# Binder Surface Swaps on a CopG-Family Ribbon-Helix-Helix Protein

The binder covered a helical face of a bacterial ribbon-helix-helix protein of the CopG family. Greasy side chains ran along this face, with basic and acidic residues around them, and a loop interrupted the helices. These structures and outcomes were all computed from predicted interfaces; nothing here was measured.

Target sequence: MATLSTPKQATSIKLSIDTKKAIEHLAEQENRSVHYMLVTAIEEFVTRKQEEAEYQEYIKNRVLASEKRLYEQGADNLTSEQVRNNVKQFLLTIK

Starting binder sequence: SAQEAAEEIVEAIFKFPSKNLSSESMLRILASLRAFVGSSEEISEEFRKFLLNVIDVLEEVVESQ

Predicted structure:
Amino acid sequence: MATLSTPKQATSIKLSIDTKKAIEHLAEQENRSVHYMLVTAIEEFVTRKQEEAEYQEYIKNRVLASEKRLYEQGADNLTSEQVRNNVKQFLLTIK
Amino acid sequence: SAQEAAEEIVEAIFKFPSKNLSSESMLRILASLRAFVGSSEEISEEFRKFLLNVIDVLEEVVESQ
């Protein structure tokens, strides 16, 4: 089994002058290369997008499953105000 | 019951166990959920109205943080 397997490929990007100056300034403040700052920012963006996609899929599945719970003990026709109050109170309990 | 359904949804959104999401990420997720709920043909109209009310409250809570 290989102990190293992280291939990299070159990619070119163009940035506005203002964005380039900003990232150069930030890199200097952190004592890092501009390359490091860009790679880190891109990797964080990708990770965030993947996590959001996973979470969105999870929530959709939970929503589709929860309709049965709405009707399991008979209809209780809550007004919009009652729904609002119930949700706010429950949020206080789960912090 | 409606209470149990609401609690299940709220818990799923706010206690996703492997992530600690920012308010901005939460709002993007809620917007996506709103679009899904608004167009879904898999849920009843009564459930759609209920869910939209729940989403409204959750967006309000996230925005106030």

The binder was a 65-residue minibinder of three helices. Helix 1 ran over the target's Phe90 and Leu91, while its Glu8 formed salt bridges with the target's Arg62 and Arg69. Helix 2 sat near the target's Tyr55, Gln56 and Lys60. Helix 3 lay against the target's Val63, Leu70, Val83 and Val87, and its Glu60 paired with the target's Arg84. This design was the first template.

## p.Ile43Gln, p.Phe47Met and p.Glu60Tyr

This variant combined p.Ile43Gln, p.Phe47Met and p.Glu60Tyr, and it scored far below the template. In the template, loop residue Ile43 made only slight contact with the target's Leu64 and Glu67. Phe47, in helix 3, packed against the target's Val63, Ser66, Glu67 and Leu70, and Glu60 held its salt bridge to Arg84. None of the three new side chains was placed with confidence, so their contacts could not explain the drop. Losing the charge of Glu60 may have contributed, but the swaps were not separated. The template stayed as it was.

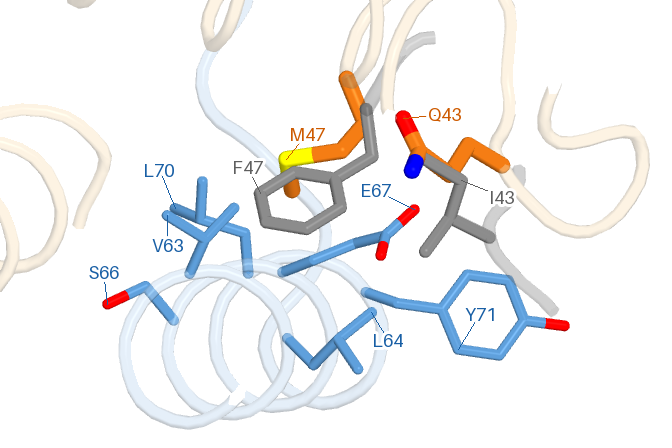
Binder swaps p.Phe47Met and p.Ile43Gln near target residues Val63, Leu64, Ser66, Glu67, Leu70 and Tyr71, with the old side chains gray, the new ones orange and the target blue. The close-ups each come from a single predicted structure, whose polar contacts are dashed; the discussion ignores those that don't recur across predictions.

## p.Leu51Trp

The single swap p.Leu51Trp, in helix 3, scored above the template. Leu51 had packed only on the target's Val63. Trp51 kept that contact, reached Ser66, Glu67 and Leu70 as well, and hydrogen-bonded to Glu67. The likely reason was size: a large aromatic ring covered more of this mostly greasy patch, and its polar NH suited an acidic neighbor. Trp51 was carried forward in the new template.

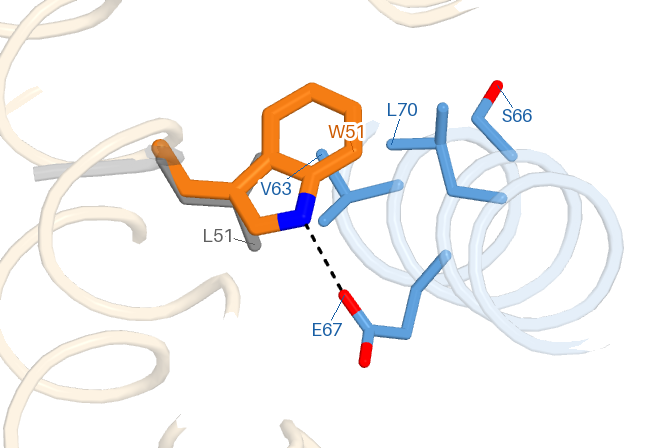
Binder swap p.Leu51Trp beside target residues Val63, Ser66, Glu67 and Leu70.

## p.Glu11Gln, p.Phe36Thr and p.Glu46Gln

With p.Glu11Gln, p.Phe36Thr and p.Glu46Gln made together, the modelled interaction got weaker. Gln11, in helix 1, still packed on the target's Phe90, and loop residue Gln46 gained a contact with the target's Asp76. In helix 2, Phe36 had packed on the target's Lys60 and Leu64; Thr36 kept only Lys60. The smaller side chain probably left part of that surface uncovered, although the binder's Glu8 also lost its hydrogen bond to Ser66. No one swap could be blamed, and the template was unchanged.

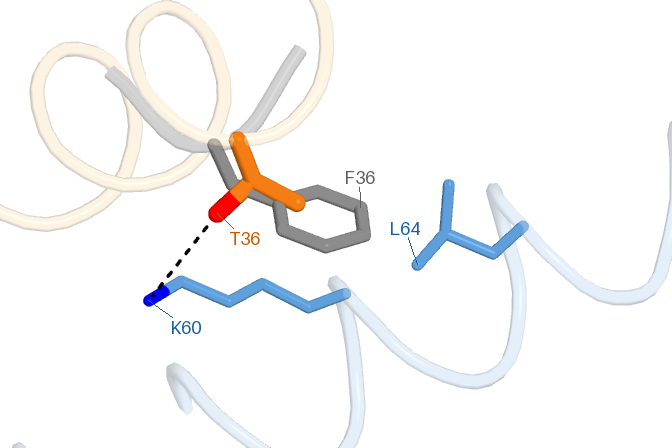
Binder swap p.Phe36Thr beside target residues Lys60 and Leu64.

## p.Phe36Tyr

Tested alone, p.Phe36Tyr scored level with the template. Tyr36 packed on the target's Lys60 and Leu64, just as Phe36 had. The two side chains share an aromatic ring, which probably explains the match; the added hydroxyl brought no new contact with the target. Phe36 stayed in the template.

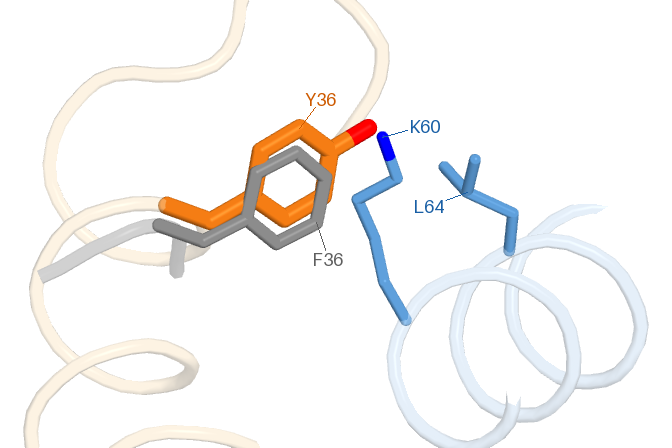
Binder swap p.Phe36Tyr beside target residues Lys60 and Leu64.

## p.Phe36His

The same helix 2 position was then changed by p.Phe36His, and the score fell far below the template's. Phe36 had rested on the target's Lys60 and Leu64, but the position of His36 was too uncertain to read its contacts. Histidine is smaller and more polar than phenylalanine, which may have suited Leu64 poorly. The template kept Phe36.

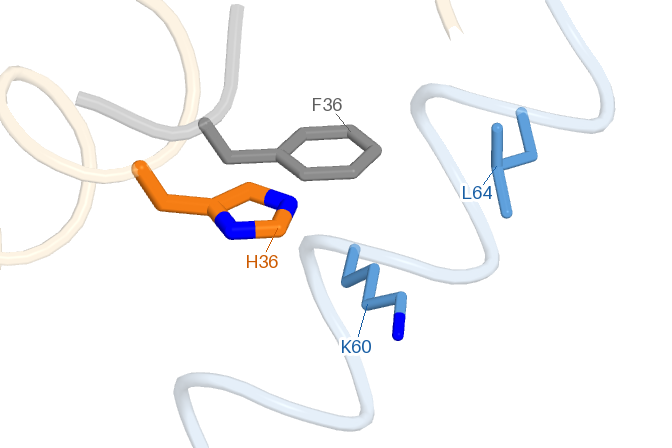
Binder swap p.Phe36His beside target residues Lys60 and Leu64.

## p.Val10Thr

The helix 1 swap p.Val10Thr strengthened the modelled interaction. Val10 had packed on the target's Phe90 and Leu91; Thr10 held both and also touched Val87. Threonine is close to valine in size, so it could plausibly keep the greasy contacts despite its hydroxyl. Nearby, the binder's Glu7 gained a hydrogen bond to the target's Asn86 while Gln3 lost one to the same residue. These modest changes did not fully account for the gain. Thr10 joined Trp51 in the new template.

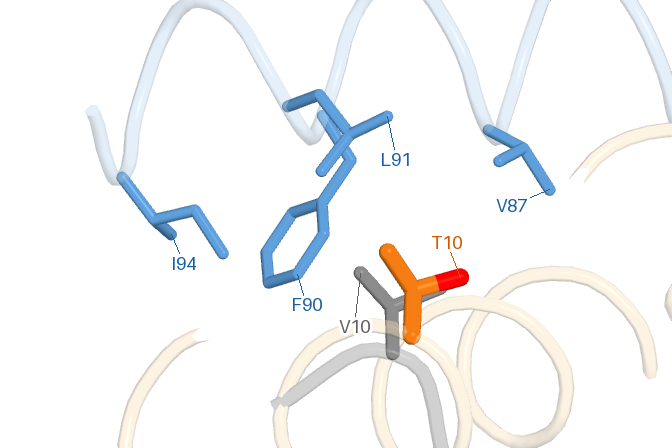
Binder swap p.Val10Thr beside target residues Val87, Phe90, Leu91 and Ile94.

## p.Gln3Lys, p.Phe47Asn and p.Trp51Met

The combination of p.Gln3Lys, p.Phe47Asn and p.Trp51Met scored far below the template. Lys3, in helix 1, made only slight contact with the target's Leu78 and Asn86, where Gln3 had packed on Asn86. In helix 3, Phe47 had touched the target's Leu70, Ala75 and Asn77; Asn47 instead packed on Glu67 and Leu70 and hydrogen-bonded to Glu67. Met51 kept Val63, Ser66 and Glu67 but lost Leu70 and the hydrogen bond. Replacing two aromatic side chains probably cost greasy cover, though this variant could not divide the loss among its swaps. The template was retained.

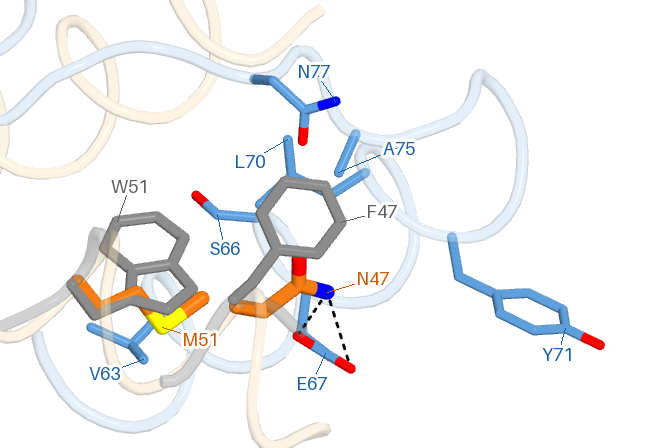
Binder swaps p.Trp51Met and p.Phe47Asn near target residues Val63, Ser66, Glu67, Leu70, Tyr71, Ala75 and Asn77.

## p.Ala2Gln

Near the start of helix 1, p.Ala2Gln left the score about where it was. Ala2 had packed only on the target's Leu78. Gln2 also packed on Leu70, Asp76 and Asn77, its side chain hydrogen-bonded to the backbone of Asp76 and Leu78, and its own backbone bonded to Asp76. Elsewhere, the binder's Glu46 lost a backbone hydrogen bond to Asn77, and Phe50 lost its contact with Leu78. Such losses may have offset the gains. Ala2 remained.

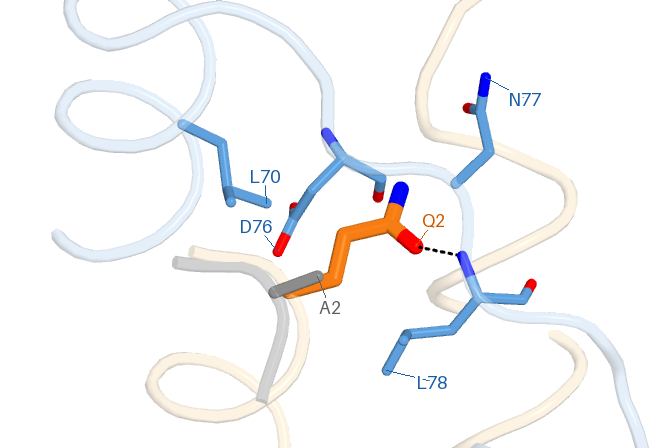
Binder swap p.Ala2Gln beside target residues Leu70, Asp76, Asn77 and Leu78.

## p.Ser18Ala

Changing the loop between helices 1 and 2 with p.Ser18Ala made no real difference to the score. Neither Ser18 nor Ala18 had a steady contact with the target, which fits the flat result. The template kept Ser18.

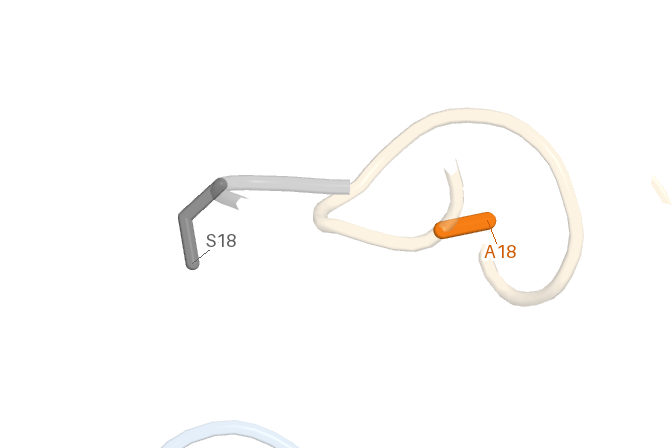
Binder swap p.Ser18Ala, with the old binder laid onto the new pose and no target residue close enough to be drawn.

## p.Trp51Met

On its own, p.Trp51Met scored far below the template. Trp51 had packed on the target's Val63, Ser66, Glu67 and Leu70 and hydrogen-bonded to Glu67, whereas Met51 packed only on Val63. Methionine is greasy but smaller, and it lacks the indole NH, so both cover and polarity were probably missed. Because this was a single swap, it tied a large predicted loss directly to position 51. Trp51 stayed.

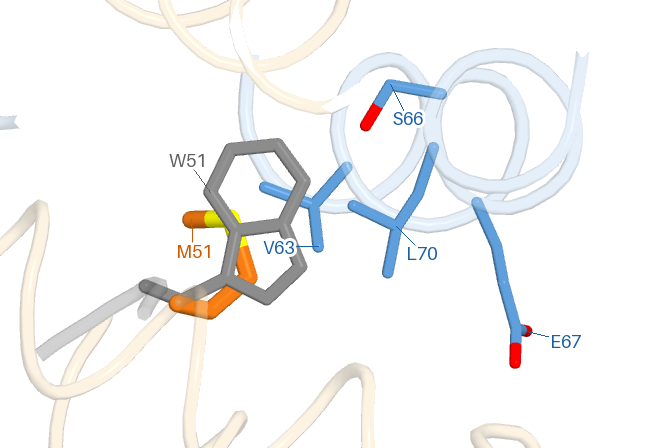
Binder swap p.Trp51Met beside target residues Val63, Ser66, Glu67 and Leu70.

## p.Gln3Leu, p.Ala5Met and p.Phe50His

Together, p.Gln3Leu, p.Ala5Met and p.Phe50His greatly weakened the modelled interaction. In helix 1, Leu3 kept the target's Asn86 and added Leu78, while Met5 held on to Leu70 as Ala5 had. In helix 3, Phe50 had packed on the target's Leu70, Leu78 and Val83, but His50 had no steady contact. The loss of that greasy packing was the clearest local change, yet the shared result could not be assigned to it. The template did not change.

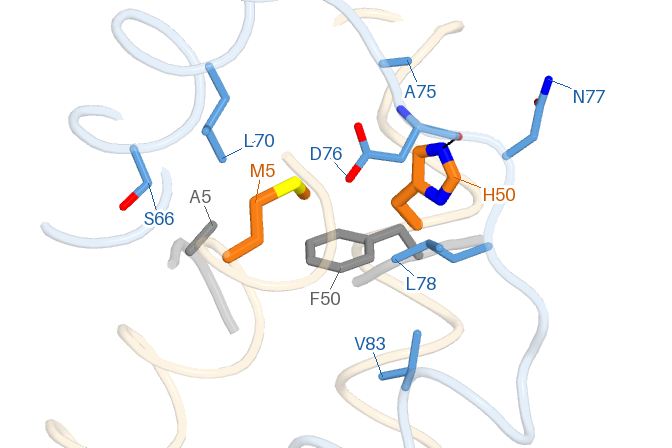
Binder swaps p.Phe50His and p.Ala5Met near target residues Ser66, Leu70, Ala75, Asp76, Asn77, Leu78 and Val83.

## p.Ala12Leu, p.Leu21Phe and p.Asn53Glu

The trio p.Ala12Leu, p.Leu21Phe and p.Asn53Glu scored above the template. In helix 1, Leu12 kept the backbone hydrogen bond to the target's Tyr55 and newly packed on Tyr58, Ile59 and Arg62. Loop residue Phe21 extended the old Tyr55 contact to Glu51 and Glu52. In helix 3, Glu53 gave up Asn53's hydrogen bond to Ser80 but formed a salt bridge with Arg84. Added greasy cover and paired opposite charges probably helped, in shares this variant could not separate. All three swaps entered the new template.

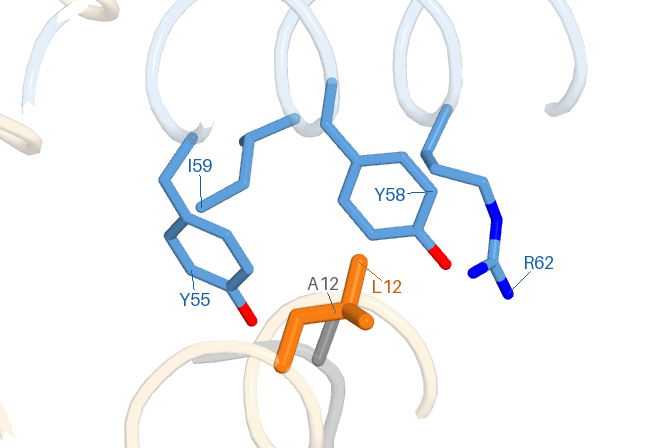
Binder swap p.Ala12Leu beside target residues Tyr55, Tyr58, Ile59 and Arg62.

## p.Asp56Gln

In helix 3, p.Asp56Gln scored about the same as the template. Neither Asp56 nor Gln56 of the binder held a steady contact with the target, so removing the charge seemingly mattered little. Asp56 was kept.

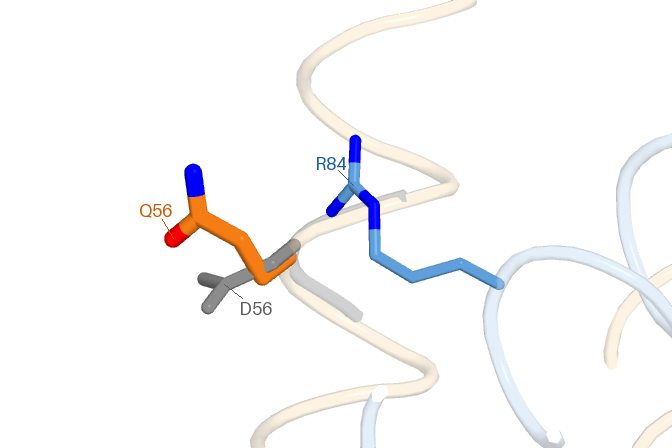
Binder swap p.Asp56Gln near target residue Arg84.

## p.Ile43Tyr

The loop swap p.Ile43Tyr put the score far below the template's. Ile43 had packed on the target's Glu67; Tyr43 packed on Glu67 and Leu64. The local contacts therefore did not explain the fall. Elsewhere, the binder's Glu8 lost its hydrogen bond to Ser66, and Ala2 lost its contact with Leu78, but whether these caused the drop was unclear. Ile43 stayed.

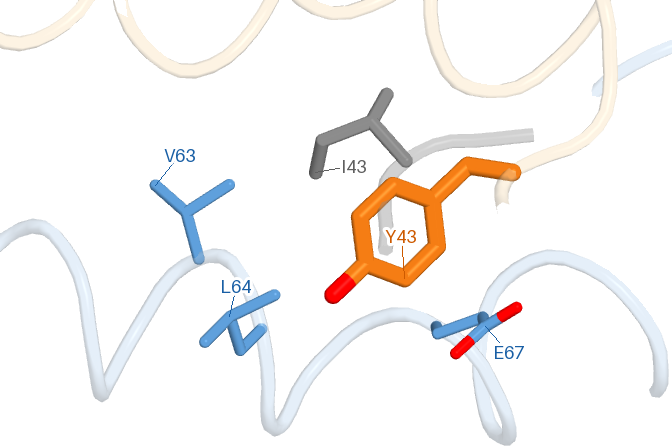
Binder swap p.Ile43Tyr beside target residues Val63, Leu64 and Glu67.

## p.Arg28Gln, p.Phe50Trp and p.Leu58Val

Combining p.Arg28Gln, p.Phe50Trp and p.Leu58Val scored far below the template. In helix 2, Arg28 had paired with the target's Glu52, despite lying near the like-charged Arg48 and Lys49; Gln28 made only slight contact with Glu52 and Gln56. In helix 3, Trp50 packed on Leu70 instead of Leu78 and Val83, and Val58 lost Leu58's slight touch on Val87. The lost salt bridge was a plausible contributor, but the swaps were not isolated. The template remained.

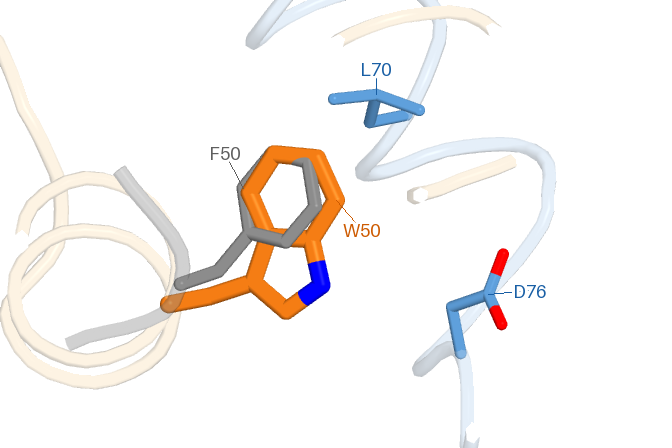
Binder swap p.Phe50Trp near target residues Leu70 and Asp76, with the old binder laid onto the new pose.

## p.Ile29Thr

The helix 2 swap p.Ile29Thr scored below the template. Ile29 had packed on the target's Tyr55 and Gln56; Thr29 kept only Gln56. A smaller, more polar side chain probably covered Tyr55 less well. The binder's Phe21 also lost its contacts with Glu51 and Glu52. Ile29 was retained.

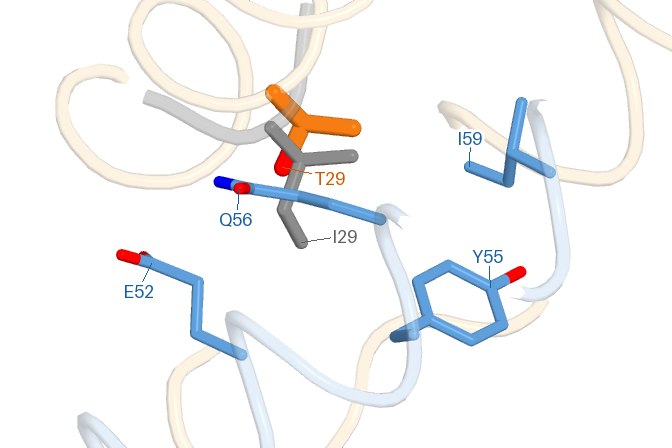
Binder swap p.Ile29Thr beside target residues Glu52, Tyr55, Gln56 and Ile59.

## p.Glu8Ala, p.Phe47His and p.Val54Thr

Made together, p.Glu8Ala, p.Phe47His and p.Val54Thr weakened the modelled interaction. In helix 1, Ala8 lost Glu8's hydrogen bond to the target's Ser66 and salt bridge with Arg69. In helix 3, His47 traded Asn77 for packing on Glu67 and Tyr71, kept Leu70 and hydrogen-bonded to Glu67. Thr54 made only slight contact with Val83 and Val87, where Val54 had packed on Val83. Losing the charge at position 8 probably hurt, but the combined result did not prove it. The template was left unchanged.

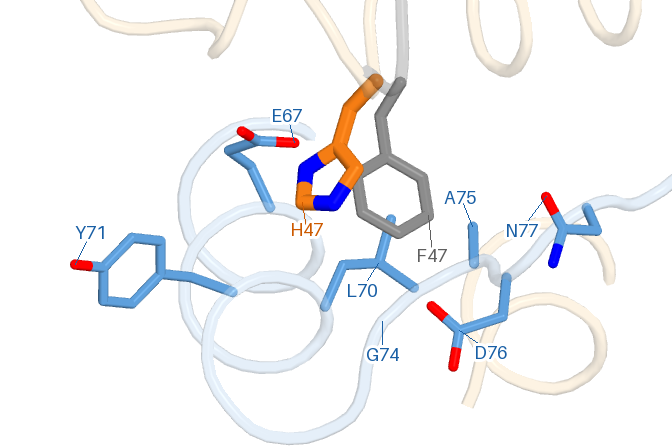
Binder swap p.Phe47His near target residues Glu67, Leu70, Tyr71, Gly74, Ala75, Asp76 and Asn77.

## The best design

The best design carried p.Leu51Trp, p.Val10Thr, p.Ala12Leu, p.Leu21Phe and p.Asn53Glu. It scored far above the starting binder, with a confidently predicted interface.

Final binder sequence: SAQEAAEEITELIFKFPSKNFSSESMLRILASLRAFVGSSEEISEEFRKFWLEVIDVLEEVVESQ

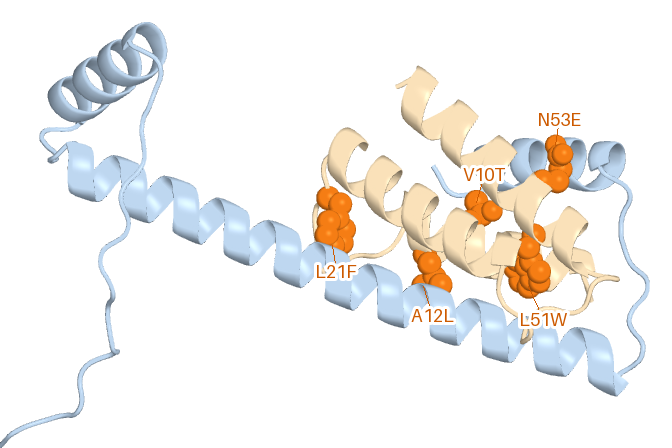
The whole final complex, with the target pale blue, the binder pale orange and the side chains that differ from the start as orange spheres.

## What this target wanted from a binder

The predictions favored a broad aromatic at binder position 51, where tryptophan covered the target's Val63 and neighboring residues and hydrogen-bonded to Glu67. Both leucine and methionine scored lower there in single swaps. Position 36 favored an aromatic ring against Lys60 and Leu64: phenylalanine and tyrosine were equivalent, while histidine was much poorer. Ile29 was preferred to threonine beside Tyr55, and threonine to valine at position 10 against Phe90 and Leu91. At position 43, isoleucine was clearly favored over tyrosine, for reasons the contacts did not show.

Other lessons were less certain because swaps came together. Leu12, Phe21 and Glu53 were favored as a set, consistent with greasy cover near Tyr55 and an acid facing Arg84. Keeping Phe47 and Phe50 looked prudent, as did keeping the charges of Glu8, Arg28 and Glu60, since every variant that changed them scored lower, always alongside other swaps. Positions 2, 18 and 56 tolerated the single changes tried.

The predictions advised against shrinking the aromatics at 36 and 51, and against assuming that more contacts meant a better score: Gln2 and Tyr43 both gained local contacts without any predicted benefit.